# Antibody Fv variants against a Listeria fibronectin type III domain-containing protein

Target sequence: MATTTTKVYDIKFNGNIVTTYQKSGSYKIDNLAPDTNYQIQVRTRTKTVDDTEPANPKITFSGVSEWTAPINVKTQESAVALA

Starting Fv, numbered sequentially along each chain: VH: QVQLVQSGAEVKKPGSSVKVSCKASGGTSNFAANGWVRQAPGQGLEWVGSVNSIFGIANYARKFQGRVTITADKSSNIAYMELTSLRFEDTAVYYCARPDDDNSLYFFGFSGSESDVWGQGTTVTVSS VL: QSALTQPPSASGSPGQSVTISCTGTYNDIGGIDDVSWYQQHAGKVPKLMIFEDSKRPSGVPDRFSGSKSGNTASLTVSGLQAEDEADYYCSSEGNDDNEDVFGGGTKLTVL

In silico complex, binder last:
């Protein structure tokens, strides 16, 4: 059996989809303001790779989940302001 | 400025389980992936897996799939790694690590972080 | 089971430059990606020296440089100093989704 499955992700940031079909790895969103709330949501999709014929692998996506409820995340206050 | 403090050394028998904790204090955002890396005596670094502290999304190295569970409790800032069905070759120092970057949200993975903070390591010895 | 190959050892004299290679072994789709380099002195925890192929964290001297070409990443340590004697590990996102990998490590000796 030469079928494998993994998860890939769609991400919303403040209500806007910022990436879709995102593999794992070092996905990040840079340049956030300190002491600021942001809303994040994620949903998953199942990626299936069938490489029974290695020269002609078959890739399909299925099982898209509902979006999570928004999670509020807050960046840390500036260290200067706390001193 | 983030500091990671891990639970103490463990001596375990083959076939049992171990759960190592990693508590973050000070510093920055809790949105980073908490990564787990091990090092057997005299050997190199080996990635075990990671978890995103926001959503609890975990990823594991294939060789540990089915035996490892990595979780994070964002309310307490503690991440955990549990390894089951222990074998002699699981004897290693287990490290947790995470990014220390105030202005970024990290969603997945361990590598590619601008600034890593590492725990002191937890020695797990599997001995009969 | 490492998908990243490093030479087991490297050496140089003080003031010289040494380059350590890191090559992916399962290179049929995208090669290595988001390469990091870690320094580990004996008995110490690893320290990040390079991230995102070539970027240096704050506090890492600019004599440490990283590059990537194709499926091979390189760490170059110029102006070699005695304290650079350590083990060096590369890491990358593997070919399969959701898996990071480390190289086998390179022991750098300063002669």
């Amino acid at each position: 059996m030469a079928t494998t499955t993994t998860k890939v992700y769609d991400i919303k940031f403040n209500g806007n989809i910022v990436t879709t079909y995102q593999k794992s790895g070092s996905y990040k969103i840079d340049n956030l303001a300190p002491d600021t709330n942001y809303q994040i949501q994620v949903r998953t999709r199942t990626k299936t790779v069938d490489d029974t014929e290695p020269a002609n692998p078959k890739i399909t996506f299925s099982g898209v989940s509902e979006w999570t409820a928004p999670i509020n995340v807050k960046t840390q206050e500036s260290a200067v302001a706390l001193a | 400025q983030v500091q990671l403090v891990q639970s103490g050394a463990e001596v375990k028998k083959p076939g049992s389980s171990v759960k190592v904790s990693c508590k973050a204090s000070g510093g920055t955002s809790n949105f980073a992936a908490n990564g787990w890396v091990r090092q057997a005596p005299g050997q190199g670094l080996e990635w075990v897996g990671s978890v995103n502290s926001i959503f609890g999304i975990a990823n594991y190295a294939r060789k540990f799939q089915g035996r490892v569970t990595i979780t994070a409790d964002k309310s307490s800032n503690i991440a955990y790694m549990e390894l089951t069905s222990l074998r002699f070759e699981d004897t290693a120092v287990y490290y947790c690590a995470r990014p220390d970057d105030d202005n970024s949200l990290y969603f997945f993975g361990f590598s590619g972080s601008e600034s890593d903070v590492w725990g002191q390591g937890t020695t797990v010895t599997v001995s009969s | 089971q490492s998908a990243l190959t490093q030479p087991p050892s490297a050496s140089g004299s003080p003031g010289q430059s040494v380059t350590i290679s890191c090559t992916g072994t399962y290179n049929d789709i995208g090669g290595i990606d988001d390469v990091s380099w870690y320094q580990q002195h004996a008995g110490k925890v690893p320290k990040l020296m390079i991230f995102e192929d070539s970027k240096r964290p704050s506090g890492v001297p600019d004599r440490f440089s990283g590059s990537k070409s194709g499926n091979t990443a390189s760490l170059t340590v110029s102006g070699l100093q005695a304290e650079d004697e350590a083990d060096y590990y590369c890491s990358s996102e593997g070919n399969d989704d959701n898996e990071d990998v480390f190289g086998g490590g390179t022991k750098l000796t300063v002669l």

All structures and effects on binding described here are computational predictions, not measurements.

## 1. VH 108 and 112

Lysine in place of VH Phe108, with arginine in place of VH Gly112, is predicted to hurt binding. Phe108 lies against target Tyr9, Ile11, Tyr27 and the neighbouring loop, while Gly112 grazes Ser26. The variant cannot be placed reliably, perhaps because a charge replaces a well-packed ring.

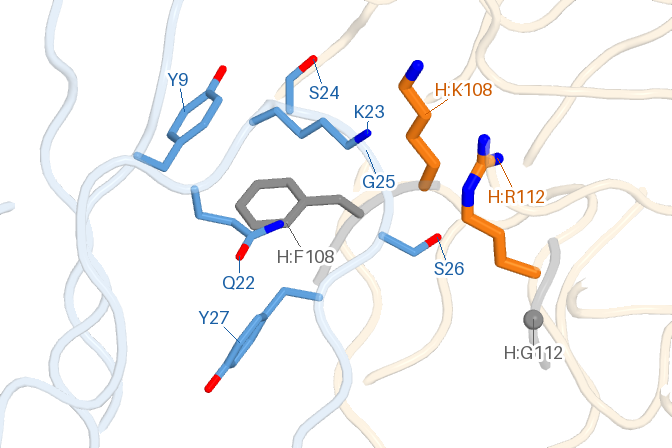
VH Lys108 and Arg112 near target Tyr9 and Gln22 to Tyr27, with old side chains gray, new ones orange and the target blue. In every panel, a dashed line is a polar contact in that particular model; the text follows the consensus of the predictions, so the two can differ.

## 2. VH 103 and 105

Histidine in place of VH Asn103 and serine in place of VH Leu105 are expected to reduce affinity. Both original residues hydrogen-bond to the target backbone, and Leu105 nestles among target Phe13, Leu32, Ile40 and Val73. The binding mode becomes uncertain, plausibly because small, polar serine cannot fill that hydrophobic site.

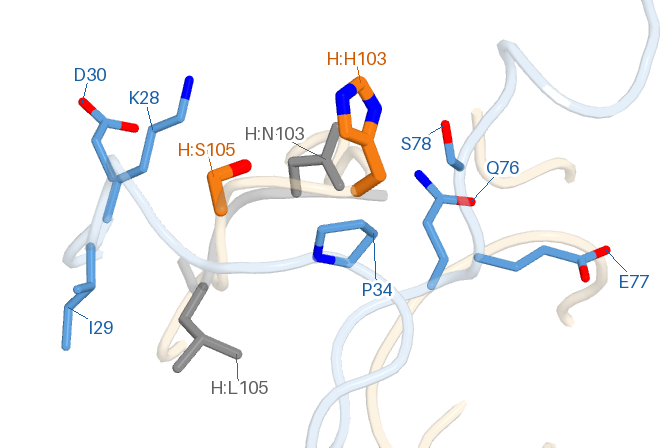
VH His103 and Ser105 near target Ile29, Asp30 and Gln76.

## 3. VH 105 and 112

Consider isoleucine in place of VH Leu105 and histidine in place of VH Gly112, which improve predicted binding. Ile105 keeps the backbone bond to target Ile29 and touches Leu32 and Ile40, though not Phe13 or Val73. His112 packs against target Ser26, and VL Glu93 and Gly94 gain hydrogen bonds to the same loop. Either mutation may be responsible, and both carry forward.

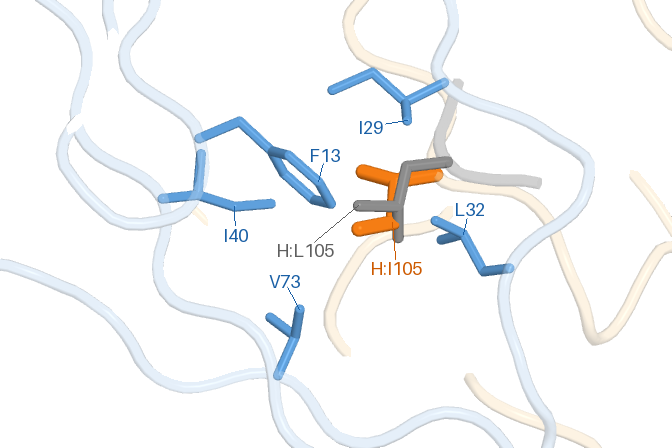
VH Ile105 among target Phe13, Leu32, Ile40 and Val73.

## 4. VH 54 and VL 94

According to the prediction, tryptophan in place of VH Ile54 and methionine in place of VL Gly94 weaken the hold on the target. Position 54 trades target Ile71 for Val73, and position 94 loses its backbone bond to target Lys23. Either larger side chain may disturb the fit.

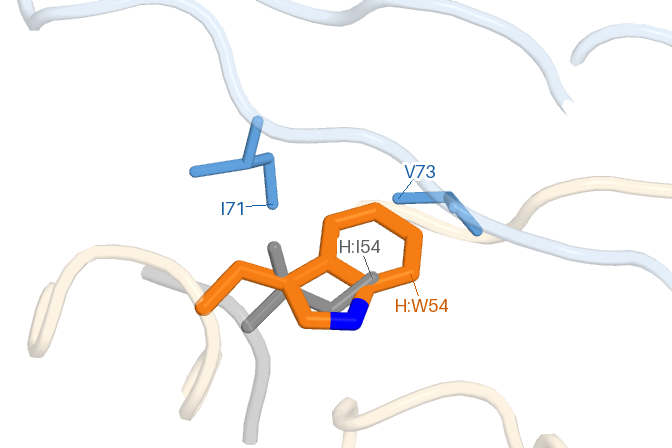
VH Trp54 beside target Ile71 and Val73.

## 5. VH 55 and 108

With leucine in place of VH Phe55 and isoleucine in place of VH Phe108, modelled binding is judged worse. Leu55 retains target Val42 but loses Ile40 and Ile71, while Ile108 gives up Ile11, Gly25 and Tyr27. Hydrophobicity alone seems insufficient without the rings' reach.

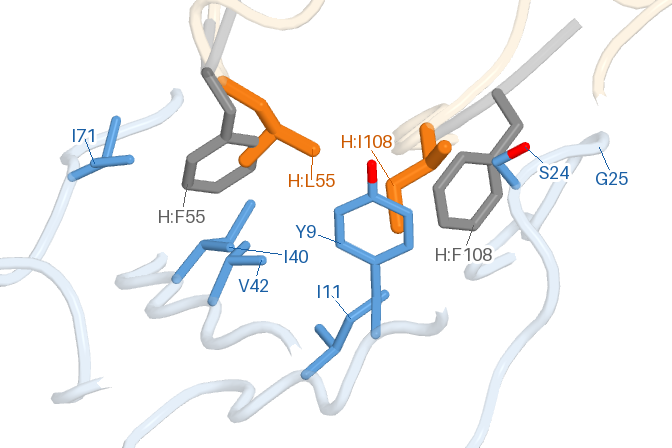
VH Leu55 and Ile108 near target Tyr9, Ile11, Ile40 and Val42.

## 6. VH 28 and 108

Isoleucine in place of VH Thr28, with asparagine in place of VH Phe108, hurts predicted binding. Ile28 loses threonine's hydrogen bond to target Gln76, and Asn108 touches only Ser24. The pair exchanges polar and nonpolar character, apparently suiting neither site.

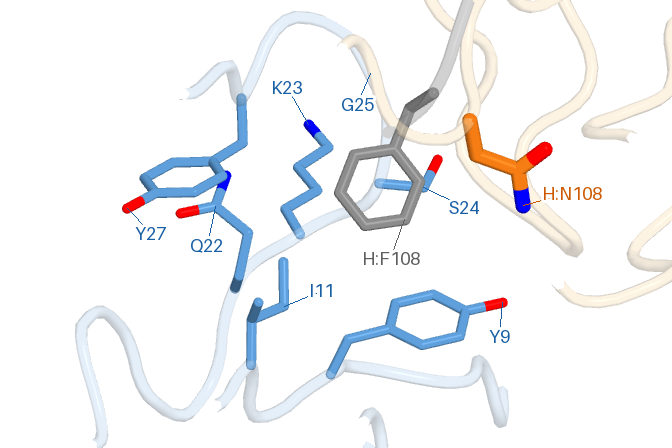
VH Asn108 near target Tyr9, Ile11, Ser24 and Tyr27.

## 7. VH 105 and VL 52

Aspartate in place of VH Ile105 and arginine in place of VL Glu52 are predicted to reduce affinity sharply. No dependable complex emerges. Aspartate would bury a charge against target Leu32 and Ile40, and arginine would turn a salt bridge with target Lys28 into repulsion.

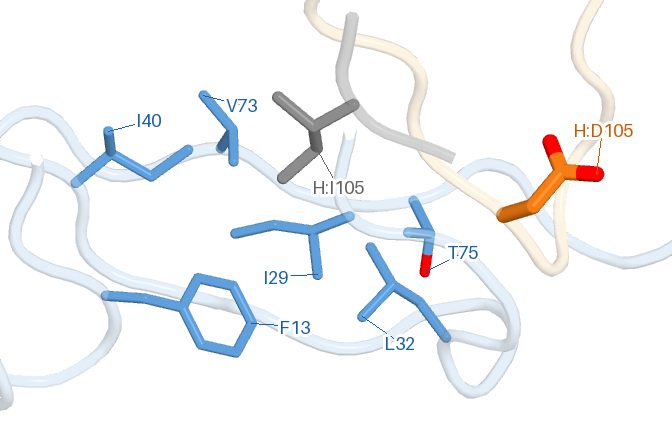
VH Asp105, laid onto the earlier pose, near target Leu32, Ile40 and Val73.

## 8. VH 106

Consider tryptophan in place of VH Tyr106, which worsens modelled binding. It keeps target Lys28 and reaches Ser26, but VH His112 loses Ser26 and VL Glu52 loses its salt bridge to Lys28. The larger ring probably crowds its neighbours.

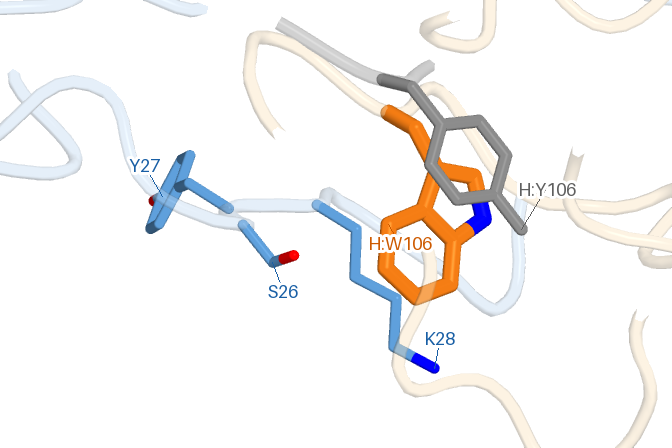
VH Trp106 beside target Ser26, Tyr27 and Lys28.

## 9. VH 107

In the prediction, tryptophan in place of VH Phe107 makes the binder worse at holding the target. It keeps target Ile11 and Tyr27 but exchanges Ile29 and Ile40 for Val42, and VH Phe108 slips off Tyr27. This hydrophobic site appears better sized for phenylalanine.

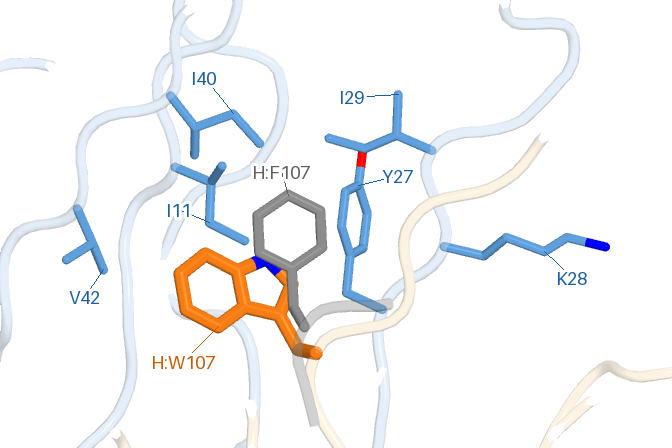
VH Trp107 among target Ile11, Tyr27, Ile29, Ile40 and Val42.

## 10. VH 54 and 108

With valine in place of VH Ile54 and leucine in place of VH Phe108, computed binding falls below that of the best design so far. Val54 touches target Val73 instead of Ile71, and Leu108 keeps only Tyr9 and Ser24. A new salt bridge from VH Glu114 to target Lys28 apparently cannot offset the lost packing.

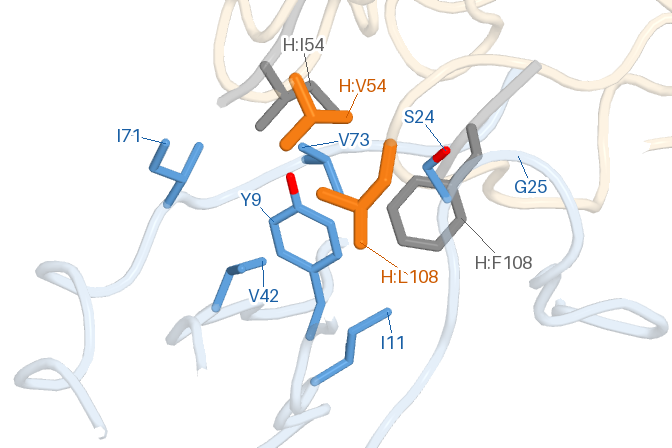
VH Val54 and Leu108 near target Tyr9, Ile11, Ile71 and Val73.

## 11. VH 102

Lysine in place of VH Asp102 is predicted to help binding. It still rests against target Gln76 and adds a backbone hydrogen bond to it. VH Phe55 gains target Val73, VH Ile105 gains Tyr38 and VH Asn59 bonds to Ser24, although VH Phe107 loses its backbone bond to Tyr27. Positive charge may suit the nearby target Glu77, but no salt bridge appears. Lys102 carries forward.

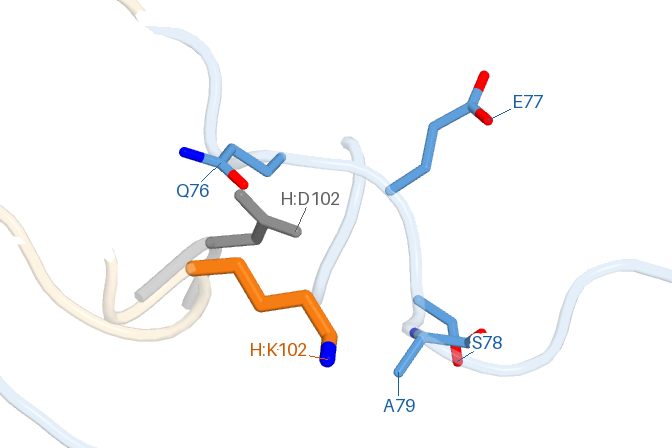
VH Lys102 beside target Gln76 to Ala79.

## 12. VH 54 and 116

Leucine in place of VH Ile54 and threonine in place of VH Asp116 are expected to reduce affinity. Position 116 makes no lasting contact either way. Ile54 only brushes target Ile71, whereas Leu54 meets Val73, which VH Phe55 loses, suggesting competition for that surface.

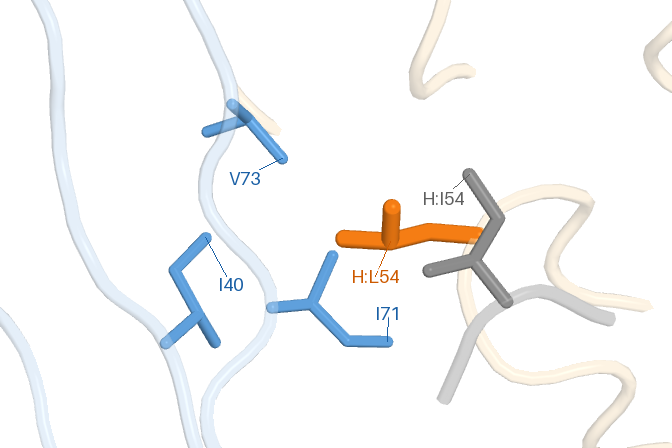
VH Leu54 near target Ile40, Ile71 and Val73.

## 13. VH 107 and VL 93

Consider arginine in place of VH Phe107 and glutamine in place of VL Glu93, which greatly worsen predicted binding. The complex no longer models with confidence. Glu93 had hydrogen-bonded to target Ser26, but the likelier problem is a charge where phenylalanine sat among target Ile11, Ile29 and Ile40.

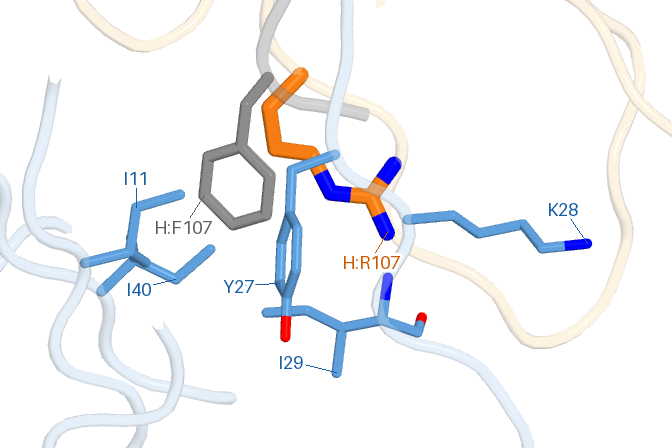
VH Arg107 near target Ile11, Tyr27, Ile29 and Ile40.

## 14. VL 93 and 97

According to the prediction, aspartate in place of VL Glu93 and proline in place of VL Asp97 strengthen the hold on the target. Asp93 stays against target Gly25 but drops the hydrogen bonds to Ser26. Pro97, like its predecessor, only skims the surface near target Thr6, and VL Asn98 loses Lys7 and Ser24. The contacts do not explain the gain, though proline may stiffen CDR-L3. Both mutations carry forward.

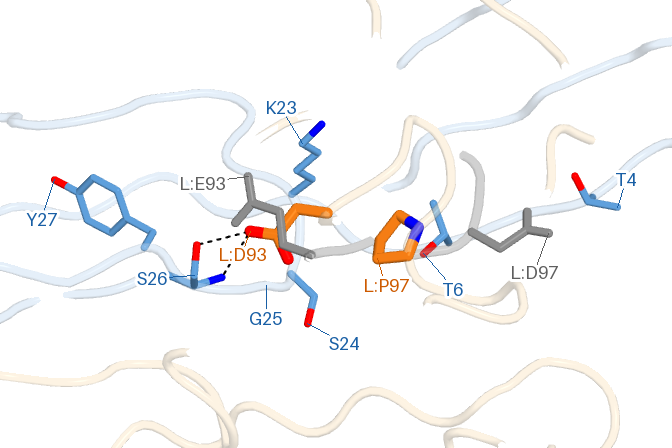
VL Asp93 and Pro97 near target Thr6 and Lys23 to Tyr27.

## 15. VH 103 and 108

With leucine in place of VH Asn103 and tryptophan in place of VH Phe108, modelled binding is judged far worse. Leu103 keeps the backbone bonds to target Asn31 and Leu32 and adds packing with Leu32 and Pro34. However, Trp108 loses target Gln22 and Tyr27, and VH Thr28 loses its bond to Gln76. These shifts do not fully explain so large a drop.

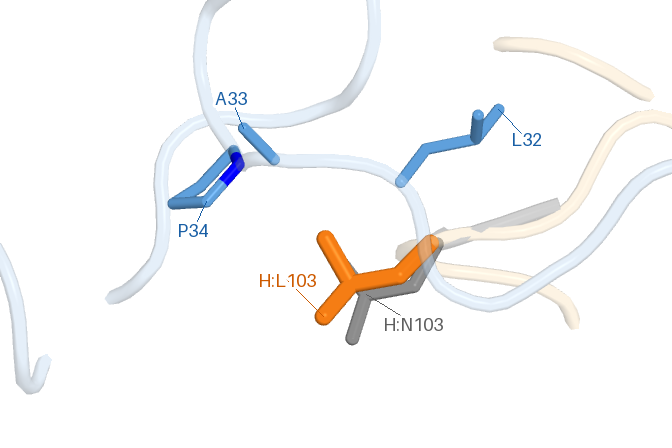
VH Leu103 beside target Leu32, Ala33 and Pro34.

## 16. VH 28

Glycine in place of VH Thr28 is predicted to hurt binding. The hydrogen bond to target Gln76 disappears, and VH Ile105 loses target Ile40. Threonine likely helps steady this edge of the interface.

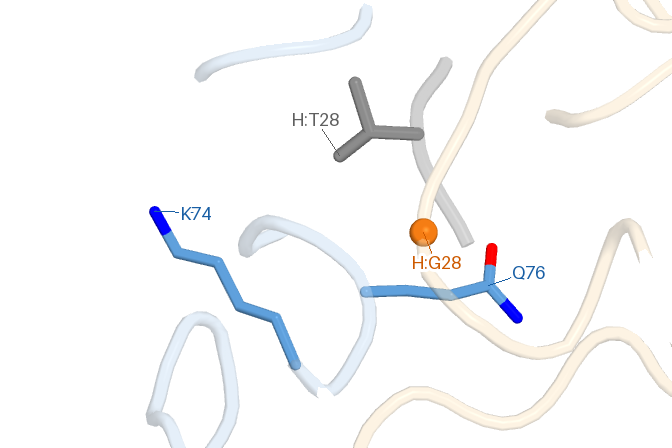
VH Gly28 near target Lys74 and Gln76, with the old binder laid onto the new pose.

## 17. VL 100

Arginine in place of VL Asp100 lowers expected affinity relative to the best design so far. Neither residue holds a contact with the target, but VH Asn59 loses its bond to target Ser24. The charge reversal presumably acts indirectly.

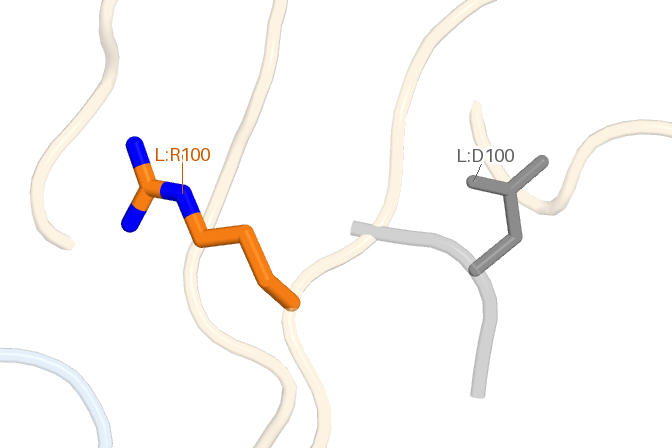
VL Arg100, with the old binder laid onto the new pose and no target residue close enough to draw.

## The best design and what the target favors

Variant 14 is the best overall, with a confidently modelled interface and far better predicted binding than the start. It carries VH Lys102, Ile105 and His112, and VL Asp93 and Pro97.

Final sequence: VH: QVQLVQSGAEVKKPGSSVKVSCKASGGTSNFAANGWVRQAPGQGLEWVGSVNSIFGIANYARKFQGRVTITADKSSNIAYMELTSLRFEDTAVYYCARPDDKNSIYFFGFSHSESDVWGQGTTVTVSS VL: QSALTQPPSASGSPGQSVTISCTGTYNDIGGIDDVSWYQQHAGKVPKLMIFEDSKRPSGVPDRFSGSKSGNTASLTVSGLQAEDEADYYCSSDGNDPNEDVFGGGTKLTVL

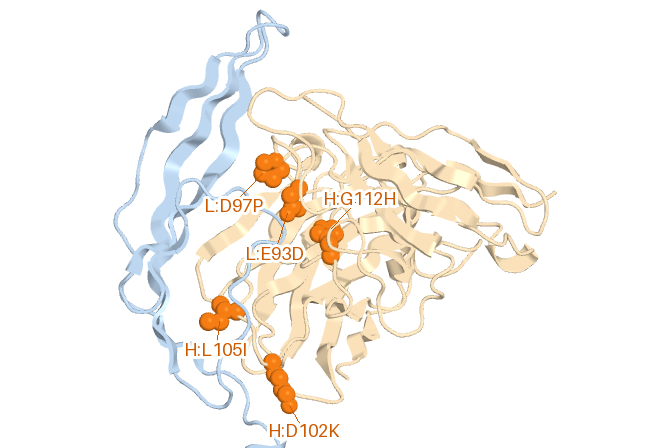
The final complex, with the target pale blue, the binder pale orange and changed side chains as orange spheres.

The predictions favor a CDR-H3 that pairs its backbone with target Ile29, Asn31 and Leu32 while covering the adjacent hydrophobic surface. That calls for a branched aliphatic residue at VH 105, against target Leu32 and Ile40, and phenylalanine at VH 107, against Ile11, Tyr27 and Ile29. Phenylalanine is also favored at VH 108, over target Tyr9 and Tyr27, and at VH 55, over Ile40, Val42 and Ile71, although both were only replaced alongside other mutations.

Around this core, the models prefer VH Thr28 and Lys102 at target Gln76, and VH Tyr106 at Lys28. They also retain VH Ile54, and His112 at target Ser26. They argue against polar or charged residues at VH 105, 107 and 108, tryptophan at VH 106 to 108, and arginine at VL 100. Added contacts are an unreliable guide, since several variants gain them and still lose predicted affinity.